Researcher: The target is an RNA-binding S4 domain-containing protein from a Rikenellaceae bacterium.

Target sequence: MNRPELQGLGLPERCTLPTESSDKEDDCVRVLRDELGGMAERKLLYTKLVNVLGITDSYARTKVARSISKGVILCNDNSIVTLP

Starting nanobody, numbered sequentially along the chain: QVQLQESGGGTVQPGGSLKLSCSAAPELMRRLSYIGWFRQAPGQEREFVAGINFKRDRTYYADSVKGRFTISRDNAMNAVYLQMNSVKAEDTAVYYCAASRVVERLGGRNVEAYWGQGTQVTVSS

Predicted starting complex, target first:
């Protein structure tokens, strides 16, 4: 008897990753939203990026600067970051 | 002078409950994009506790408070509350509410940010 391990509903063959990994959401957006509620002191976002992504503090700072430059997160006078 | 005002802090026994409030003028409250609670214990960095994203109508919690704390909004009172249940000694801190407003202009966006003065919560036997 068979199992529906491969039955079409809930089948994981196509649901794990989209074919377009370039569409991946910005890491700072995701971490700011999911770990910090969408608003935080900039320093706290660095700490969360380090802890969640396992990256260096220097790289976290670079990621945040890029995300601000792209406009996917906003920064007030270098102290508070928030989602748009 | 536009400000957030915290209240409700005090001393509570372990396992007890306390409700913090953060209020602002109605005109500010209607324009906020986000409001949240942060806390700072002596000798530690400020940390996130809980927040509400008004644009997505979603709430968020730090792992250390999930299941014990609830953030909510009361539009009639122009306030946001933090209900703290099952409190522990490690919850002892100054609790700050903080908020932001996203302002759009010329195709760009800016942030205005607001902090309260803080309210002390002490969990002690």
């Amino acid at each position: 008897m068979n199992r529906p391990e491969l039955q079409g509903l809930g089948l994981p063959e196509r649901c794990t990753l989209p074919t377009e990994s370039s569409d991946k959401e910005d890491d700072c957006v995701r971490v700011l939203r999911d770990e910090l509620g969408g608003m935080a002191e900039r320093k706290l976002l660095y700490t969360k990026l380090v802890n969640v992504l396992g990256i260096t503090d220097s790289y976290a700072r670079t990621k945040v600067a890029r995300s601000i430059s792209k406009g996917v997160i906003l920064c007030n006078d270098n102290s508070i970051v928030t989602l748009p | 002078q536009v400000q957030l005002q915290e209240s409700g802090g005090g001393t509570v026994q372990p396992g007890g409950s306390l409700k913090l409030s953060c209020s602002a003028a109605p005109e500010l409250m209607r324009r906020l994009s986000y409001i949240g609670w942060f806390r700072q214990a002596p000798g530690q960095e400020r940390e996130f506790v809980a927040g509400i994203n008004f644009k997505r109508d979603r709430t968020y919690y730090a792992d250390s408070v999930k299941g014990r704390f609830t953030i909510s909004r009361d539009n009639a009172m122009n306030a946001v509350y933090l209900q703290m249940n099952s409190v522990k000694a490690e919850d002892t801190a100054v609790y700050y509410c903080a908020a932001s407003r996203v302002v759009e202009r010329l195709g760009g966006r800016n942030v205005e940010a607001y902090w309260g003065q803080g309210t002390q919560v002490t969990v002690s036997s």

Modeller: Every structure and binding effect here is computed, not measured.

Researcher: Is binding lower or higher after changing the binder's I to M at position 35, R to P at 109 and A to D at 113?

Modeller: Much higher, by prediction, so this design becomes the parent sequence. In CDR3, A113 only rests against target I80. D113 keeps that contact and hydrogen bonds to target N76 and N78, whose amides suit a carboxylate. Position 109 touches target L74 before and after, while 35, in CDR1, makes no lasting contact. The hydrogen bonds plausibly help, but this design cannot apportion credit.

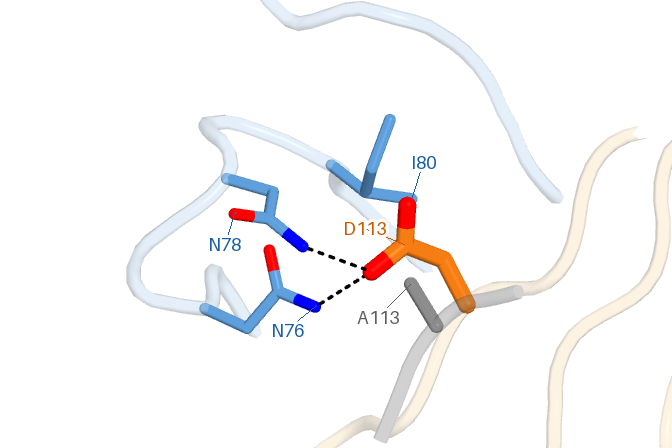
A to D at binder position 113 beside target N76, N78 and I80, with the old side chain gray, the new one orange and target residues blue. Each close-up shows one of several predicted models, with close polar atoms joined by dashes; only those that persist from model to model count as bonds in the text.

Researcher: Good or bad for binding: Y to D at position 34?

Modeller: Very bad, as predicted, with no reliable placement on the target. The CDR1 residue Y34 lies against target G38, M39 and L83. Aspartate probably fails because it trades a broad ring for a short, charged group on a largely nonpolar surface.

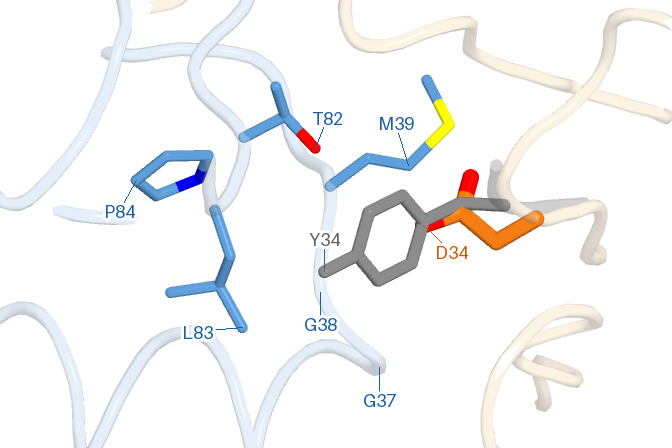
Y to D at position 34, overlaid on the earlier pose, with target G37, G38, M39 and L83.

Researcher: Would S to V at position 100 with V to I at 102 bind any differently from the parent sequence?

Modeller: Yes, more strongly in the prediction, and both replacements carry forward. These CDR3 residues keep their target partners, M39 for position 100 and L74 and P84 for 102, and each now also touches target T82. A little more hydrocarbon seems to fill this patch better, though either replacement could be responsible.

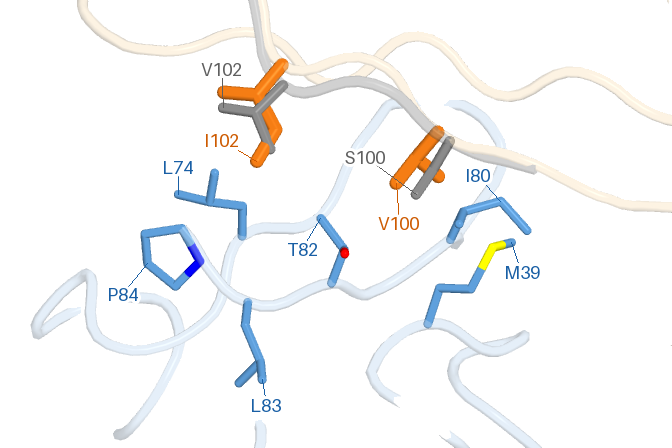
S to V at position 100 and V to I at 102, with target M39, L74, T82 and P84.

Researcher: True or false: V to L at position 100, V to Y at 111 and D to K at 113 together change binding very little.

Modeller: False; predicted binding deteriorates sharply, and the complex becomes uncertain. In the parent sequence, V111 in CDR3 nestles against target L74, N76 and T82, with a backbone hydrogen bond to N76. Larger residues at 100 and 111 may crowd the interface, while lysine at 113 cannot accept hydrogen bonds as aspartate does.

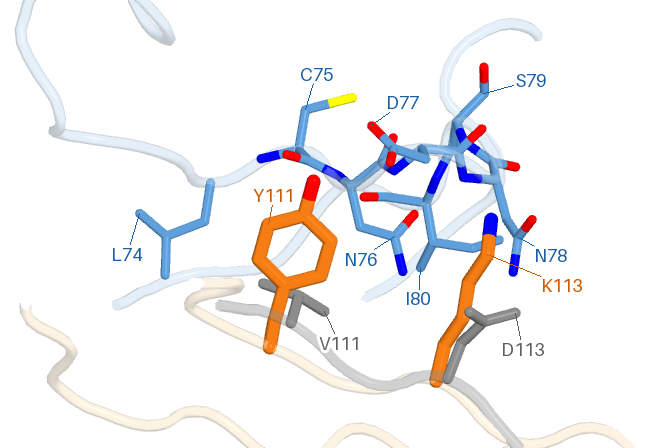
V to Y at position 111 and D to K at 113, overlaid on the earlier pose, with target L74, N76, N78 and I80.

Researcher: Can I order Y to F at position 34, Y to K at 60 and V to D at 111 without worrying about losing binding?

Modeller: No, predicted binding drops steeply, and no trustworthy pose emerges. Y60, in CDR2, lies against target R33 and G37, so lysine would bring like charges together. Aspartate at 111 would sit by the greasy target L74. Phenylalanine at 34 removes only a hydroxyl, but its effect cannot be separated from the others.

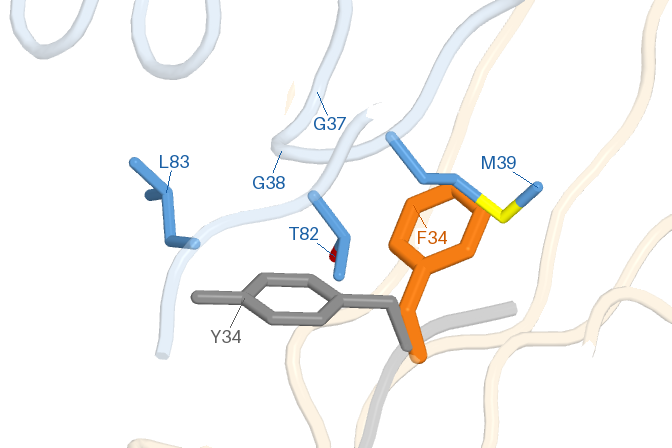
Y to F at position 34, overlaid on the earlier pose, with target G37, G38, M39 and L83.

Researcher: Does binding go down or up with R to T at position 56 and Y to W at 60?

Modeller: Down, the prediction says. Position 56, in CDR2, has no stable contact either way. W60 gives up target R33, touches L36, G37 and M39, and hydrogen bonds to the L36 backbone. The pose shifts: binder Y34 gains a hydrogen bond to the target G38 backbone, but framework F38 leaves target M39, A40 and L44 for E41. That lost nonpolar packing may outweigh the new bonds.

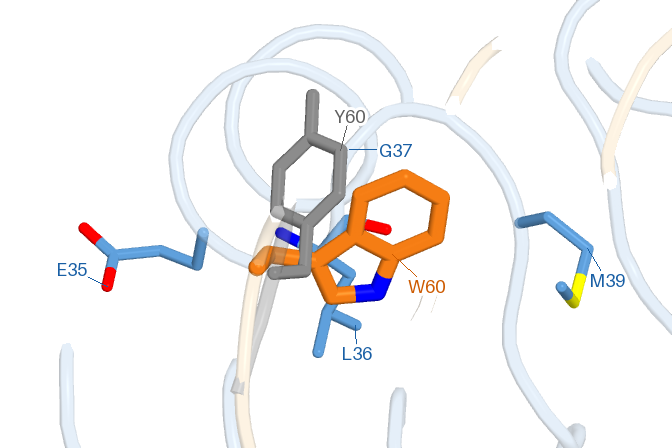
Y to W at position 60, with the old binder overlaid on the new pose, beside target E35, L36, G37 and M39.

Researcher: Are Y to W at position 60 and D to Y at 113 good or bad for binding?

Modeller: Very bad in the prediction, which finds no convincing arrangement. The larger ring at 60 again replaces the tyrosine beside target R33 and G37. Tyrosine at 113 is also probably too bulky to reproduce aspartate's hydrogen bonds to target N76 and N78.

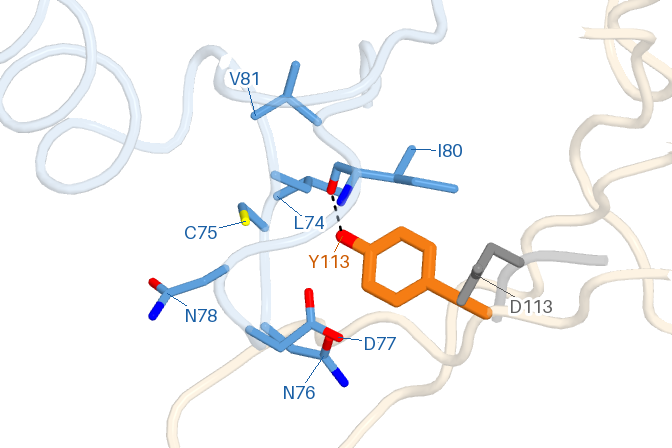
D to Y at position 113, with target N76, N78 and I80.

Researcher: Would Y to L at position 60, P to L at 109 and V to D at 111 make any difference?

Modeller: Yes, predicted binding is far weaker, and the pose is in doubt. The design removes the ring beside target R33 and G37 and alters both 109 and 111, which touch target L74. Charge at 111 is again a suspect, as is losing proline's restraint on the loop.

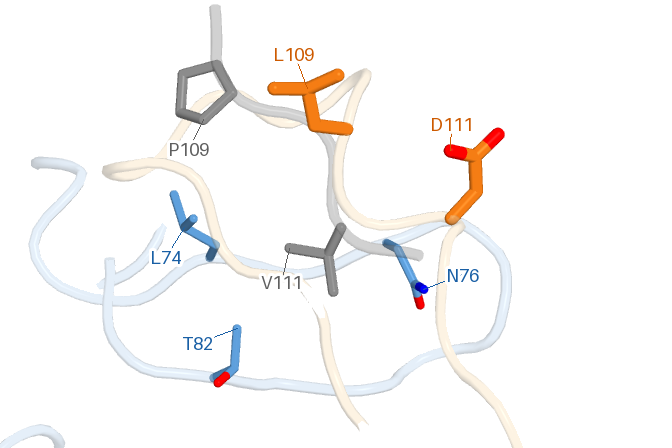
P to L at position 109 and V to D at 111, overlaid on the earlier pose, with target L74, N76 and T82.

Researcher: True or false: V to E at position 103, V to I at 111 and D to A at 113 leave binding about the same.

Modeller: False; it is predicted to fall a long way, with no dependable pose. V103, in CDR3, has no persistent target contact to lose. Isoleucine adds bulk where V111 meets target L74, N76 and T82, and alanine removes the group that hydrogen bonds to target N76 and N78. Either could matter.

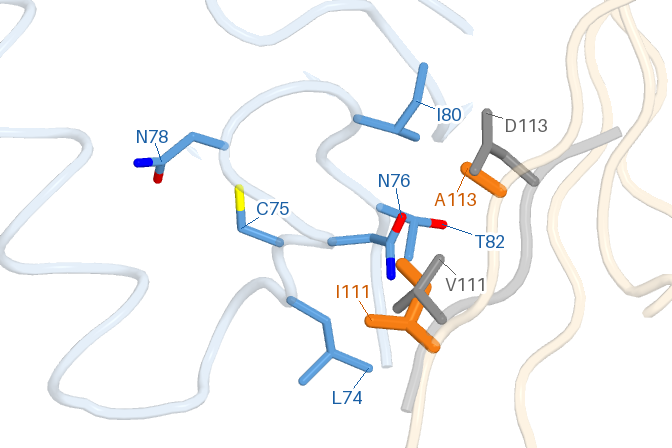
V to I at position 111 and D to A at 113, with target L74, N76, N78, I80 and T82.

Researcher: Can I safely order V to E at position 100?

Modeller: No, binding is expected to drop greatly, and the binder has no clear placement. V100 sits against target M39 and T82. Glutamate there would likely bury a charge with no positive partner, in a space suited to something short.

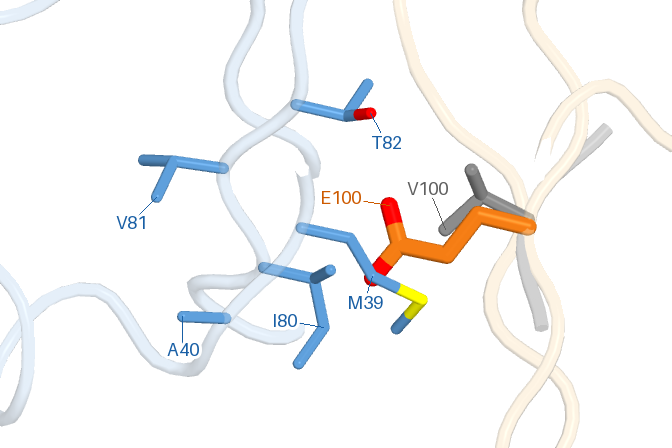
V to E at position 100, overlaid on the earlier pose, with target M39, I80 and T82.

Researcher: Is binding lower or higher after F to L at position 54?

Modeller: Higher, as computed, and the replacement joins the parent sequence. Neither residue at this CDR2 position makes sustained contact with the target, so the contacts do not explain the gain.

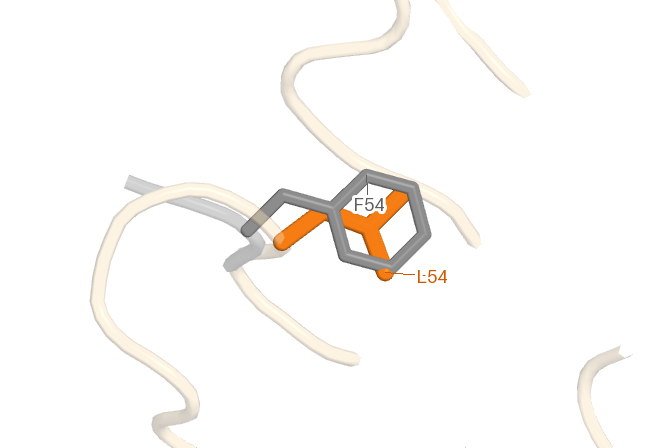
F to L at position 54, with no target residue near enough to draw.

Researcher: Good or bad: D to A at position 113 by itself?

Modeller: Very bad for predicted binding, and the pose becomes unreliable. This isolates a position previously changed only alongside others. Alanine cannot hydrogen bond to target N76 and N78 through its side chain, which suggests those bonds anchor the current design.

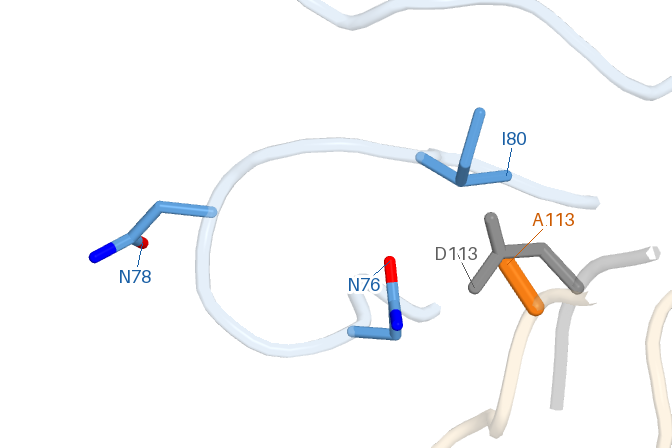
D to A at position 113, with target N76, N78 and I80.

Researcher: Would V to Y at position 100, I to V at 102 and D to Q at 113 bind differently from the parent sequence?

Modeller: Yes, far more weakly by prediction, without a credible pose. Tyrosine may overfill the space by target M39 and T82, while valine shortens the reach of 102 toward T82. Glutamine can hydrogen bond, but it is longer than aspartate and uncharged, so it may match target N76 and N78 poorly.

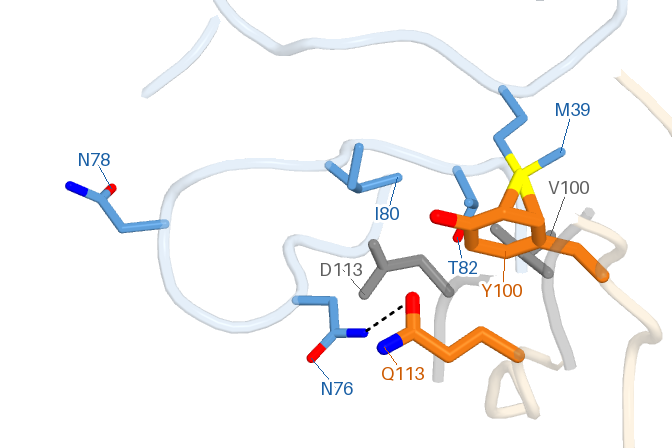
V to Y at position 100 and D to Q at 113, with target M39, N76, N78, I80 and T82.

Researcher: True or false: A to Y at position 99 with P to R at 109 hardly affects binding.

Modeller: False; modelled binding is much worse. Position 99, in CDR3, only grazes target M39 either way, and R109 touches target L74 as proline does. Binder E45 even gains a salt bridge to target K43. The contacts leave the loss unexplained, though either replacement might disturb the loop's shape.

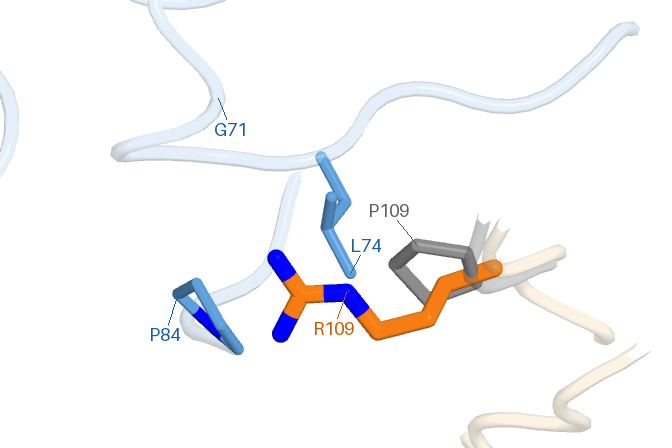
P to R at position 109, with target G71, L74 and P84.

Researcher: Can I order Y to S at position 34 with V to I at 100 and expect to keep binding?

Modeller: No, a large drop is predicted, and the placement is doubtful. Serine is too small to cover target G38, M39 and L83 as the ring does. Isoleucine may also be too large beside target M39 and T82, but its share is unknown.

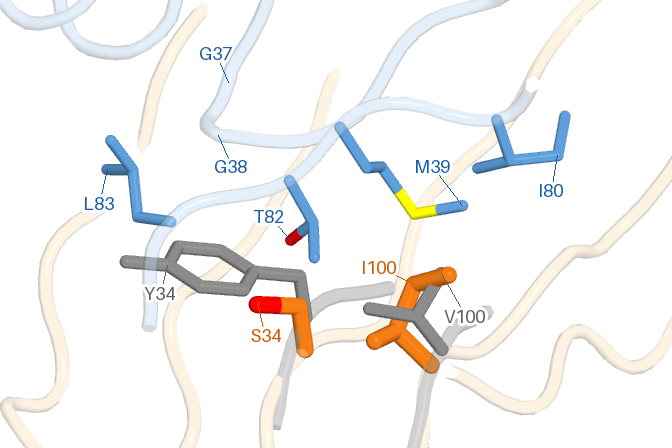
Y to S at position 34 and V to I at 100, overlaid on the earlier pose, with target G38, M39, T82 and L83.

Researcher: Is binding weaker or stronger with I to P at position 102?

Modeller: Much weaker, computationally. I102 touches target L74, T82 and P84, whereas proline holds no lasting contact. Binder Y34 also loses target G38 and L83, and binder F38 loses target A40, although framework W115 picks up target M39. Proline's short, constrained ring seems to loosen the interface well beyond its own position.

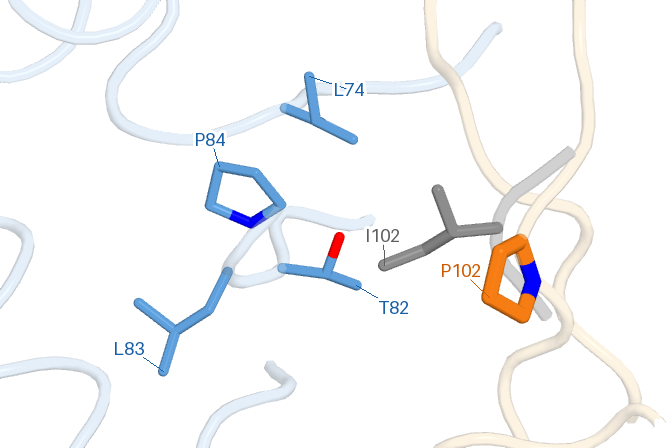
I to P at position 102, with target L74, T82, L83 and P84.

Researcher: Is V to L at position 111 good or bad for binding?

Modeller: Very bad, according to the prediction. Leucine keeps valine's contacts and backbone hydrogen bond, and adds target C75, I80 and V81. However, binder I102 loses target T82 and P84. The larger side chain appears to gain its contacts at a neighbour's expense.

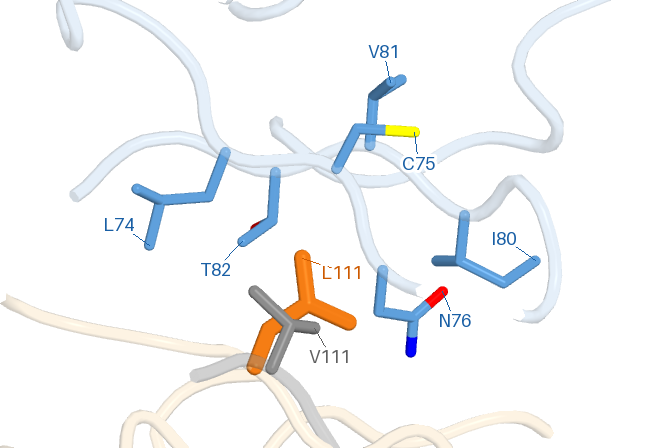
V to L at position 111, with target L74, C75, N76, I80, V81 and T82.

Researcher: Which design comes out best overall?

Modeller: The one carrying M35, L54, V100, I102, P109 and D113. It has a confidently modelled interface and is predicted to bind far better than the start.

Its sequence: QVQLQESGGGTVQPGGSLKLSCSAAPELMRRLSYMGWFRQAPGQEREFVAGINLKRDRTYYADSVKGRFTISRDNAMNAVYLQMNSVKAEDTAVYYCAAVRIVERLGGPNVEDYWGQGTQVTVSS

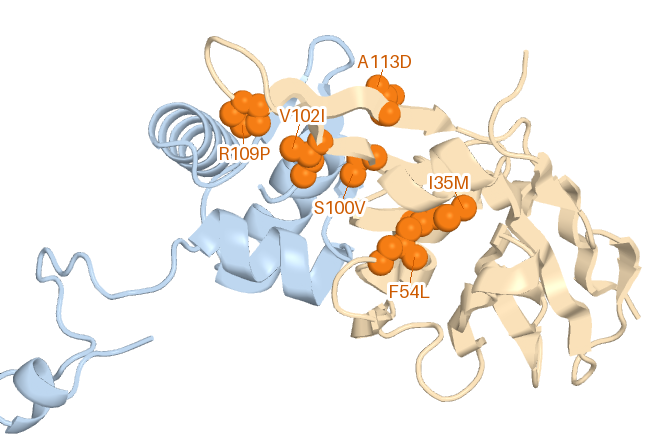
The whole final complex, with the target pale blue, the binder pale orange and side chains that differ from the start as orange spheres.

Researcher: What does this target want from a binder?

Modeller: The predictions favor compact nonpolar CDR3 residues over the target's strands: V100 against M39 and T82, I102 against L74, T82 and P84, and P109 and V111 against L74. Beside them, they favor aspartate at 113 for hydrogen bonding to target N76 and N78.

Aromatic residues surround this core. Binder Y34 covers target G38, M39 and L83, and Y60 meets target R33 and G37. In the framework, never varied here, F38 contacts target M39, A40 and L44, F48 contacts target E35 to G37, W115 touches target E41 and I80, and R46 forms a salt bridge with target E41. Leucine is preferred to phenylalanine at binder position 54, for no evident reason.

The clearest warnings, from single replacements, are against aspartate at 34, glutamate at 100, proline at 102, leucine at 111 and alanine at 113. Combined replacements also caution against extra bulk at 100 and giving up tyrosine at 60. Overall, the predictions favor side chains that fit without displacing their neighbours, even over ones that touch more of the target.